# Interface mutations in an antibody Fv against Rothia monooxygenase ycnE

Target, monooxygenase ycnE: MIGVYAGVSVKPEHVEEFLASTPALVEASRKDAGNISYDFGPATGVPPAGEPRVFAFIERWESQQALEAHMATEHFGTAVKTWEPLLAAELDVRIFEM

Starting Fv, numbered sequentially along each chain: VH: QVQLQESGPGLVKPSETLSLTCTVSGFTVSDDSWHWVRQAPGKGLEWLGVIDTDETTYYNTPFTSRLTISVDTSKNQFSLKLSSVTAADTAVYYCARQLVLALDHWGQGTLVTVSS VL: EIVLTQSPDFQSVTPKEKVTITCRASQSVIFLLHWYQQKPDQSPKLLIKHASNLNSGIPSRFSGSGSGTDFTLTINSLEAEDAATYYCQQLSGGVVTFGQGTKLEIK

Predicted structure:
Amino acid sequence: MIGVYAGVSVKPEHVEEFLASTPALVEASRKDAGNISYDFGPATGVPPAGEPRVFAFIERWESQQALEAHMATEHFGTAVKTWEPLLAAELDVRIFEM
Amino acid sequence: QVQLQESGPGLVKPSETLSLTCTVSGFTVSDDSWHWVRQAPGKGLEWLGVIDTDETTYYNTPFTSRLTISVDTSKNQFSLKLSSVTAADTAVYYCARQLVLALDHWGQGTLVTVSS
Amino acid sequence: EIVLTQSPDFQSVTPKEKVTITCRASQSVIFLLHWYQQKPDQSPKLLIKHASNLNSGIPSRFSGSGSGTDFTLTINSLEAEDAATYYCQQLSGGVVTFGQGTKLEIK
């Protein structure tokens, strides 16, 4: 079993656009072969005005191969490409054996 | 504990088949994807191919007609055969493990010289 | 298919300096770009995976950044043992490509 934490730091002026993209990604990713869970939510607490908003994806996959196949999907690639101009920092992707 | 070890003849005659084996310790060969990469003297890294967990292979385009990668699960090994070699195939050959699209473990490498 | 172009090809560096190496992909690889160090007569060693994730056991003076097509490896205070050749790598559609390499030498 593979766990994934993907931290997303979003420019405050782009939060609405970013959030609009996430429901479709979550729905498609939960249908990818070998997905156990795929969850998205905001960090607790409210950042100061003008500071980036932080979100996370928390995922579990049956195998490394399932995660690799997910990262090769069009819905994954399109989402990450769409996010590039919206993010305040690079994605923080951490992968765990569980 | 974890180790990849290349083995095979260090000298191969032109037009013959280069044959190498990678012996895997600390991983189960059927659980992962496995790569062969080579490096000619003084040159950069050149990817040869991969065998995945269902034994599907992908080969770098210049090698598709000459390269075979296979797995022996009973010996926990995977192998490379490169047919019709020339002096241009002289290189250090590495085996490597794939972890989430990166190559996280490499063998020590073995030099193969193609010479008459 | 996806070409990775590194810059510079070669750099002569002084200990304690900050060193930056770049890798440009011919198409977006998102964040799926990895960095390797190869010392003379040794096999490559994974330094950075997924653009910025430091591999286990790698000193914190190494860092990676970038996304899409433009990536950077940074050594924030060069040590003498960092003299090596550095490669970037991507894997997409089952196919691996490497950058041509960047050789660092100590002055």

All structures and mutational effects described here are computed predictions, not experimental measurements.

## Light-chain Ser52→Asn

The predicted outcome of Ser52→Asn in CDR-L2 is a large gain in binding. Serine only grazes target Glu90 and Leu91, whereas asparagine hydrogen-bonds to Glu90 and the Leu91 backbone, probably because its longer side chain reaches this loop. Light-chain Ile30 also gains contact with target Lys81. This variant becomes the parent, on which subsequent mutations are made and judged.

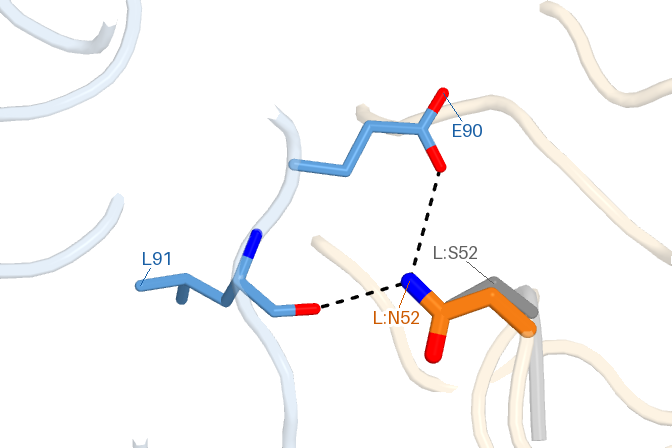
Light-chain Ser52→Asn beside target Glu90 and Leu91, with the old side chain gray, the new one orange and target residues blue. Each close-up shows one of several predicted models, with close polar atoms joined by dashes; the text follows the consensus of the predictions, so the two can differ.

## Heavy-chain Ser33→Asp

With Ser33→Asp in CDR-H1, predicted binding stays about where it was. Aspartate turns a marginal contact with target Gln65 into a hydrogen bond, but places a negative charge near target Glu68. The two effects may cancel, and the parent is retained.

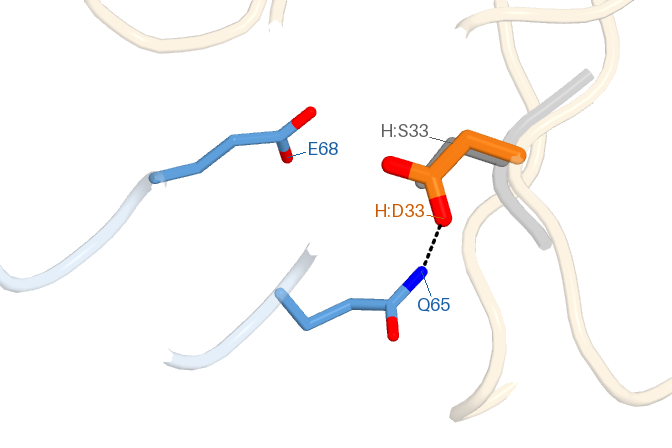
Heavy-chain Ser33→Asp with target Gln65 and Glu68.

## Heavy-chain Thr53→Val

In the model, Thr53→Val in CDR-H2 appears neutral. Both similarly sized side chains rest against target Gln65, suggesting that the threonine hydroxyl contributes little. Light-chain Ile30 loses its contact with target Lys81 at no evident cost. The mutation is not kept.

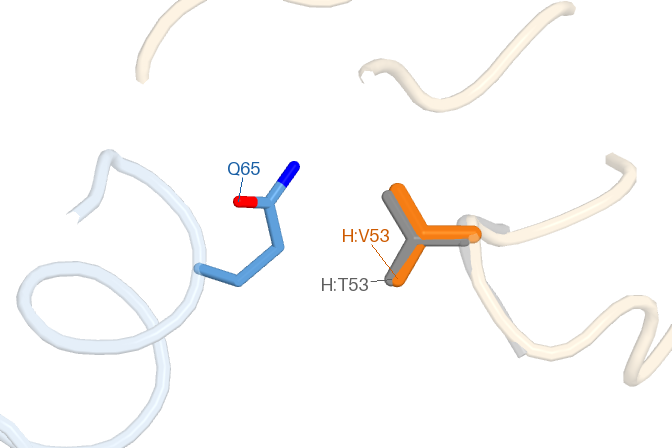
Heavy-chain Thr53→Val beside target Gln65.

## Heavy-chain Asp32→Thr/Gln98→His

Relative to the parent, Asp32→Thr/Gln98→His, spanning CDR-H1 and CDR-H3, is computed to weaken binding. Thr32 still hydrogen-bonds to target Gln64, and His98 to target Glu68, but the backbone bond between position 98 and Gln64 disappears. Heavy-chain Thr53 and Leu101 and light-chain Ile30 also lose packing contacts. Neither mutation can be blamed individually, and both are dropped.

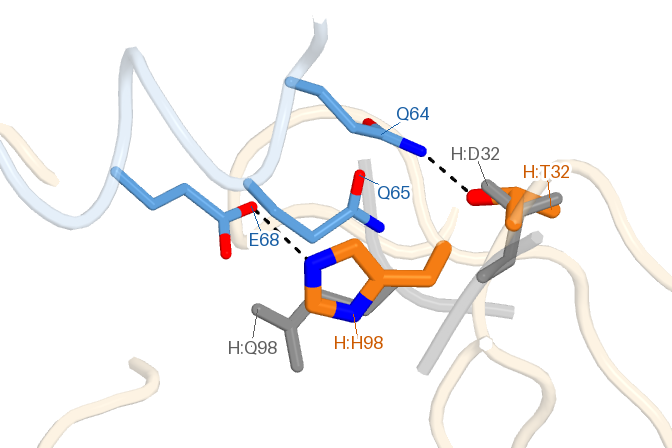
Heavy-chain Asp32→Thr/Gln98→His with target Gln64, Gln65 and Glu68.

## Light-chain Asn53→His

The expected result of Asn53→His in CDR-L2 is a loss in binding strength. Asparagine hydrogen-bonds to the backbone of target Val93, while histidine instead lies against target Arg94. Ring packing seems a poor substitute for a polar bond to this strand, and the parent stands.

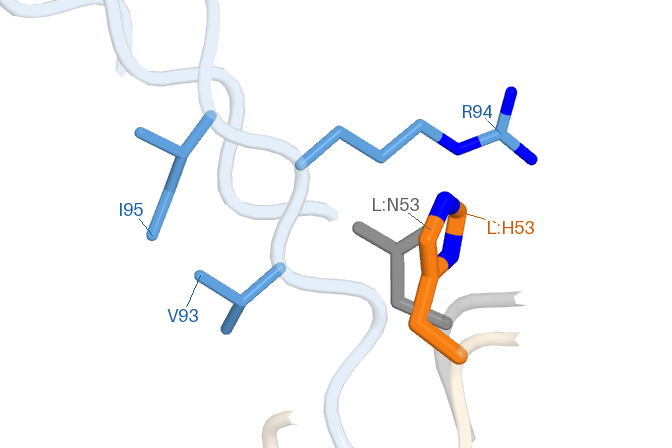
Light-chain Asn53→His with target Val93, Arg94 and Ile95.

## Heavy-chain Thr53→Asp

With Thr53→Asp, modelled binding improves. Aspartate sits against target Gln65, just as threonine and valine do, so the contacts do not explain the difference. The mutation is carried forward.

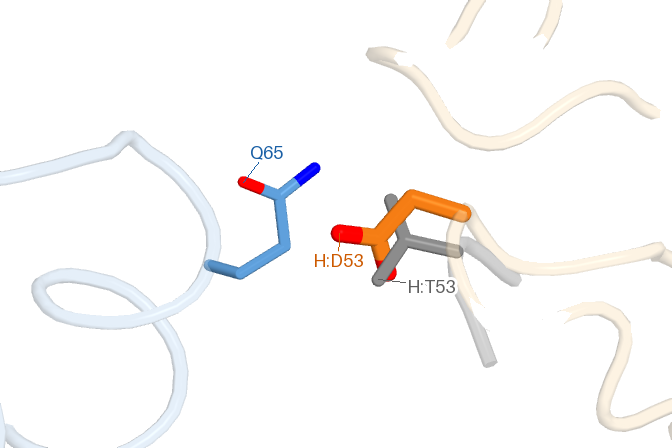
Heavy-chain Thr53→Asp beside target Gln65.

## Light-chain Phe31→Ser

According to the prediction, Phe31→Ser in CDR-L1 severely compromises binding. The phenylalanine ring covers a hydrophobic patch formed by target Phe76, Val80, Leu91 and Val93. A small, polar serine presumably cannot fill that space, although the variant cannot be placed reliably enough to show its contacts. Phe31 stays.

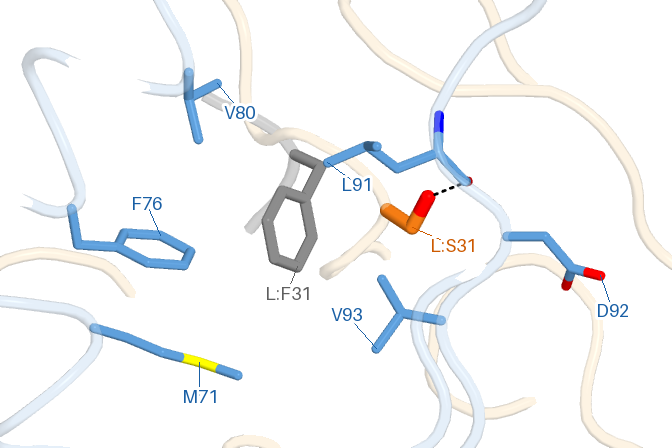
Light-chain Phe31→Ser among target residues including Phe76, Val80, Leu91 and Val93.

## Heavy-chain Gln98→Glu

Against the parent, the computed effect of Gln98→Glu on binding is strongly negative. Glutamine makes a backbone hydrogen bond with target Gln64 and also bonds to target Glu68. Glutamate keeps the shape but exchanges a donor amide for a carboxylate, which likely repels Glu68. No dependable binding geometry emerges, and the variant is discarded.

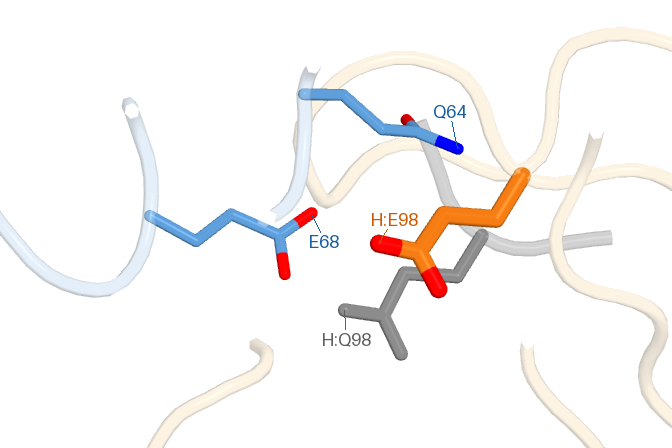
Heavy-chain Gln98→Glu with target Gln64 and Glu68.

## Heavy-chain Leu99→Phe

The predicted outcome of Leu99→Phe in CDR-H3 is a gain in binding. Leucine merely brushes target Gln64 and Glu68, whereas phenylalanine packs against target Ile2, Gln64, Ile95 and Glu97. Its broad ring appears to bridge the helix and the neighbouring strands. This variant becomes the parent.

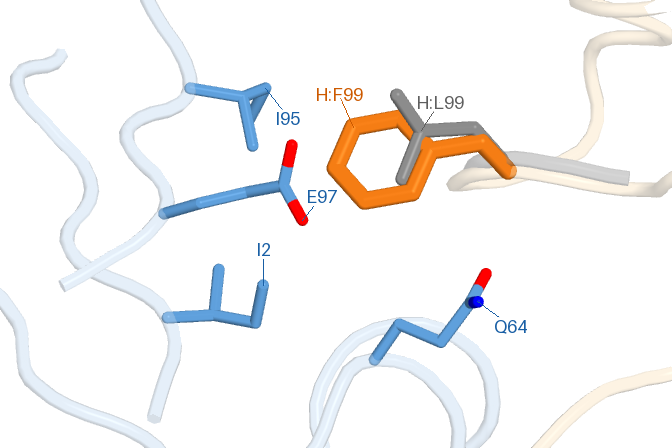
Heavy-chain Leu99→Phe with target Ile2, Gln64, Ile95 and Glu97.

## Heavy-chain Phe99→Asn/light-chain Leu32→Met

When heavy-chain Phe99→Asn is paired with light-chain Leu32→Met, predicted binding falls sharply. The pair removes the bridging ring and alters the CDR-L1 residue that meets target Met71. Lost aromatic packing is a plausible cause, but the variant's placement is uncertain and the two effects cannot be separated. Neither mutation is kept.

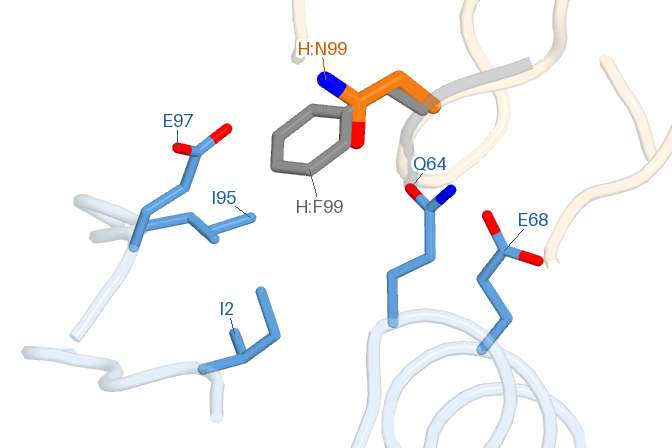
Heavy-chain Phe99→Asn with target Ile2, Gln64, Glu68, Ile95 and Glu97.

## Heavy-chain Phe99→Ile

In the model, Phe99→Ile appears to weaken binding greatly. Isoleucine retains contact with target Gln64 and Glu97 but loses Ile2 and Ile95. New contacts, from heavy-chain Val100 to target Ile95 and from light-chain Ser67 to target Glu84, do not compensate. Since leucine also trails phenylalanine, size and shape seem to matter beyond hydrophobicity. Phe99 remains.

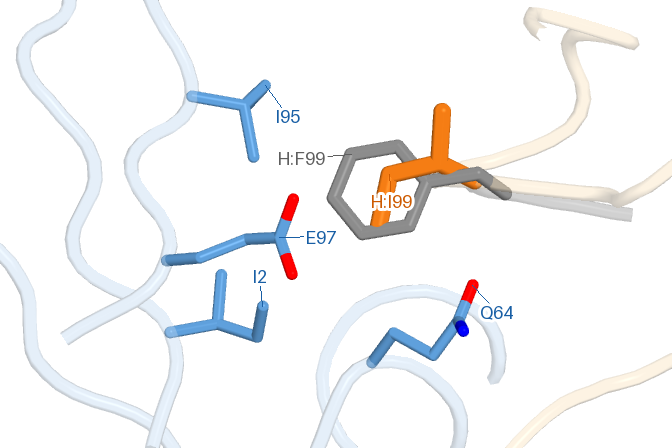
Heavy-chain Phe99→Ile with target Ile2, Gln64, Ile95 and Glu97.

## Light-chain Ile30→Met/Asn53→Gln

Compared with the parent, Ile30→Met/Asn53→Gln is computed to strengthen binding. Methionine preserves hydrophobic packing with target Phe76 and Val80 while giving up Lys81. Glutamine trades the bond to the target Val93 backbone for one to Asp92, and lies against Val93. Unlike histidine, it thus keeps a polar link to the strand.

Elsewhere, light-chain Phe31 exchanges target Val80 for Met71, and heavy-chain Val100 gains contact with target Ile95. The credit belongs to the pair, and both mutations enter the parent.

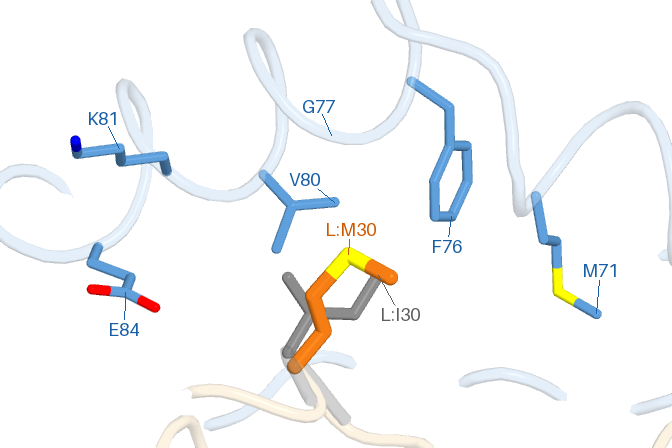
Light-chain Ile30→Met near target residues including Phe76, Val80 and Lys81.

## Light-chain Leu32→Glu

The expected result of Leu32→Glu is a large loss of binding. Leucine packs against target Met71, which glutamate scarcely contacts. Light-chain Phe31 also loses Met71, although light-chain His50 gains target Ile95. A charged group is probably ill suited to this nonpolar surface, and Leu32 is retained.

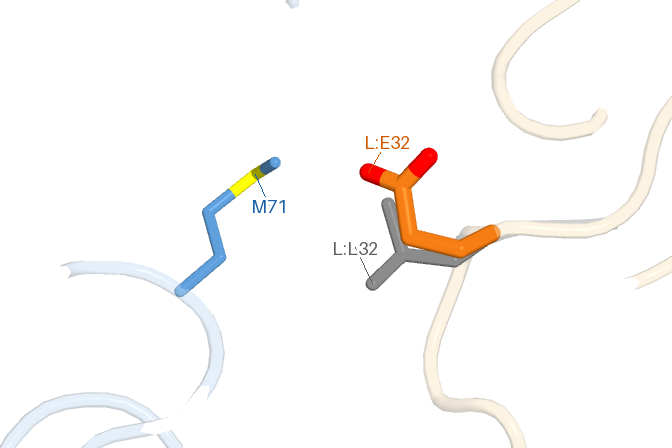
Light-chain Leu32→Glu beside target Met71.

## Heavy-chain Gln98→Ser/light-chain Leu32→Asn

With heavy-chain Gln98→Ser and light-chain Leu32→Asn together, modelled binding becomes much worse. The shorter serine keeps the backbone bond with target Gln64 but loses the bond to Glu68, while asparagine hardly engages target Met71. Heavy-chain Asp31 loses its backbone bond with target Gln65, and light-chain His50 again gains target Ile95. Either mutation or both could be responsible, and the parent is unchanged.

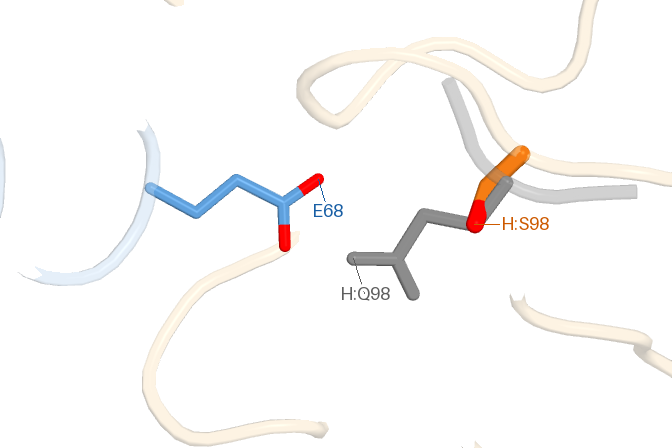
Heavy-chain Gln98→Ser beside target Glu68.

## Heavy-chain Val100→Met

According to the prediction, Val100→Met in CDR-H3 severely impairs binding. Valine forms backbone hydrogen bonds with target Gln64 and Glu68 and nestles against target Leu67 and Ile95. The longer methionine may not fit here, though no reliable complex is available to confirm this. Val100 stays.

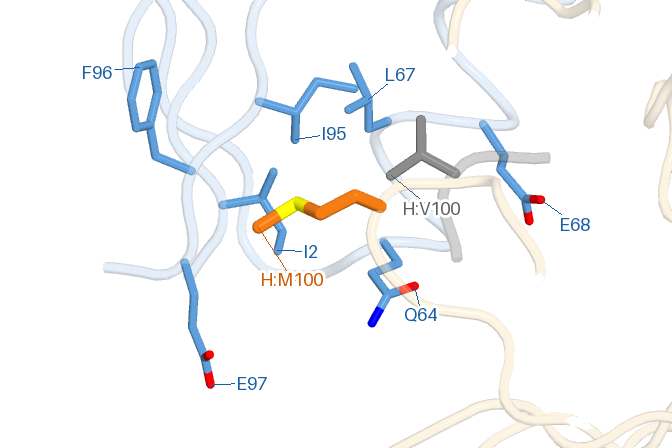
Heavy-chain Val100→Met among target residues including Gln64, Leu67, Glu68 and Ile95.

## Heavy-chain Asp31→Leu/Asp32→Leu

Against the parent, Asp31→Leu/Asp32→Leu in CDR-H1 is computed to be highly unfavourable for binding. Asp31 makes a backbone hydrogen bond with target Gln65, and Asp32 bonds to target Gln64. Leucine side chains cannot hydrogen-bond and may disturb this polar contact. The variant's position on the target is unresolved, as is each mutation's share, and both are rejected.

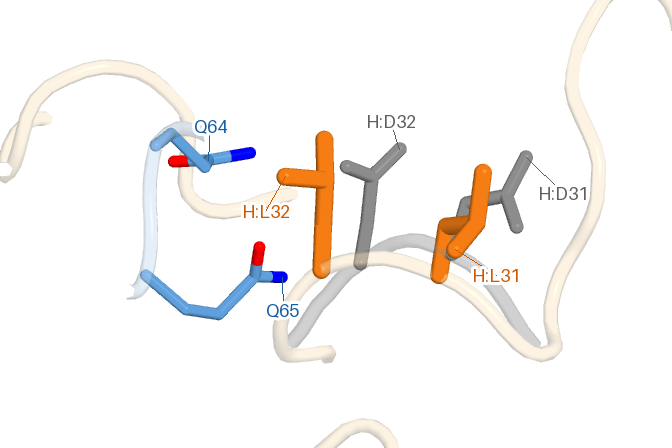
Heavy-chain Asp31→Leu/Asp32→Leu overlaid on the parent's pose, with target Gln64 and Gln65.

## The resulting design and the target's preferences

The best design carries heavy-chain Thr53→Asp/Leu99→Phe and light-chain Ile30→Met/Ser52→Asn/Asn53→Gln. It is predicted to bind far better than the starting Fv, through a confidently modelled interface.

Its sequence: VH: QVQLQESGPGLVKPSETLSLTCTVSGFTVSDDSWHWVRQAPGKGLEWLGVIDDDETTYYNTPFTSRLTISVDTSKNQFSLKLSSVTAADTAVYYCARQFVLALDHWGQGTLVTVSS VL: EIVLTQSPDFQSVTPKEKVTITCRASQSVMFLLHWYQQKPDQSPKLLIKHANQLNSGIPSRFSGSGSGTDFTLTINSLEAEDAATYYCQQLSGGVVTFGQGTKLEIK

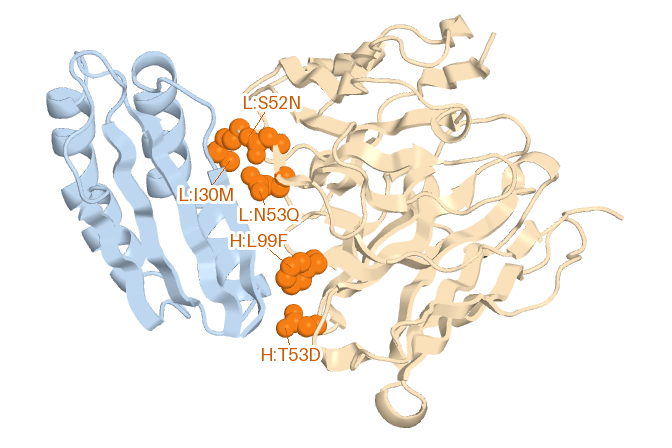
The final complex, with the target pale blue, the binder pale orange and side chains that differ from the start as orange spheres.

At the target helix bearing Gln64, Gln65 and Glu68, the predictions favour hydrogen-bonding partners: heavy-chain Asp32 and a neutral Gln98, supported by backbone bonds from Asp31, Val100 and Leu101. They also favour an aromatic ring at heavy-chain 99 to reach target Ile2 and Ile95, a compact valine at 100 and, for unclear reasons, aspartate at 53.

In the light chain, they favour hydrophobic residues over target Met71, Phe76 and their neighbours, particularly Phe31 and Leu32. Amides at light-chain 52 and 53 suit the target stretch from Glu90 to Val93, with Gln53 assessed only alongside Met30.

The predictions disfavour negative charge at heavy-chain 98 or light-chain 32, smaller replacements for either interface phenylalanine, methionine at heavy-chain 100, histidine at light-chain 53, and paired leucines at heavy-chain 31 and 32.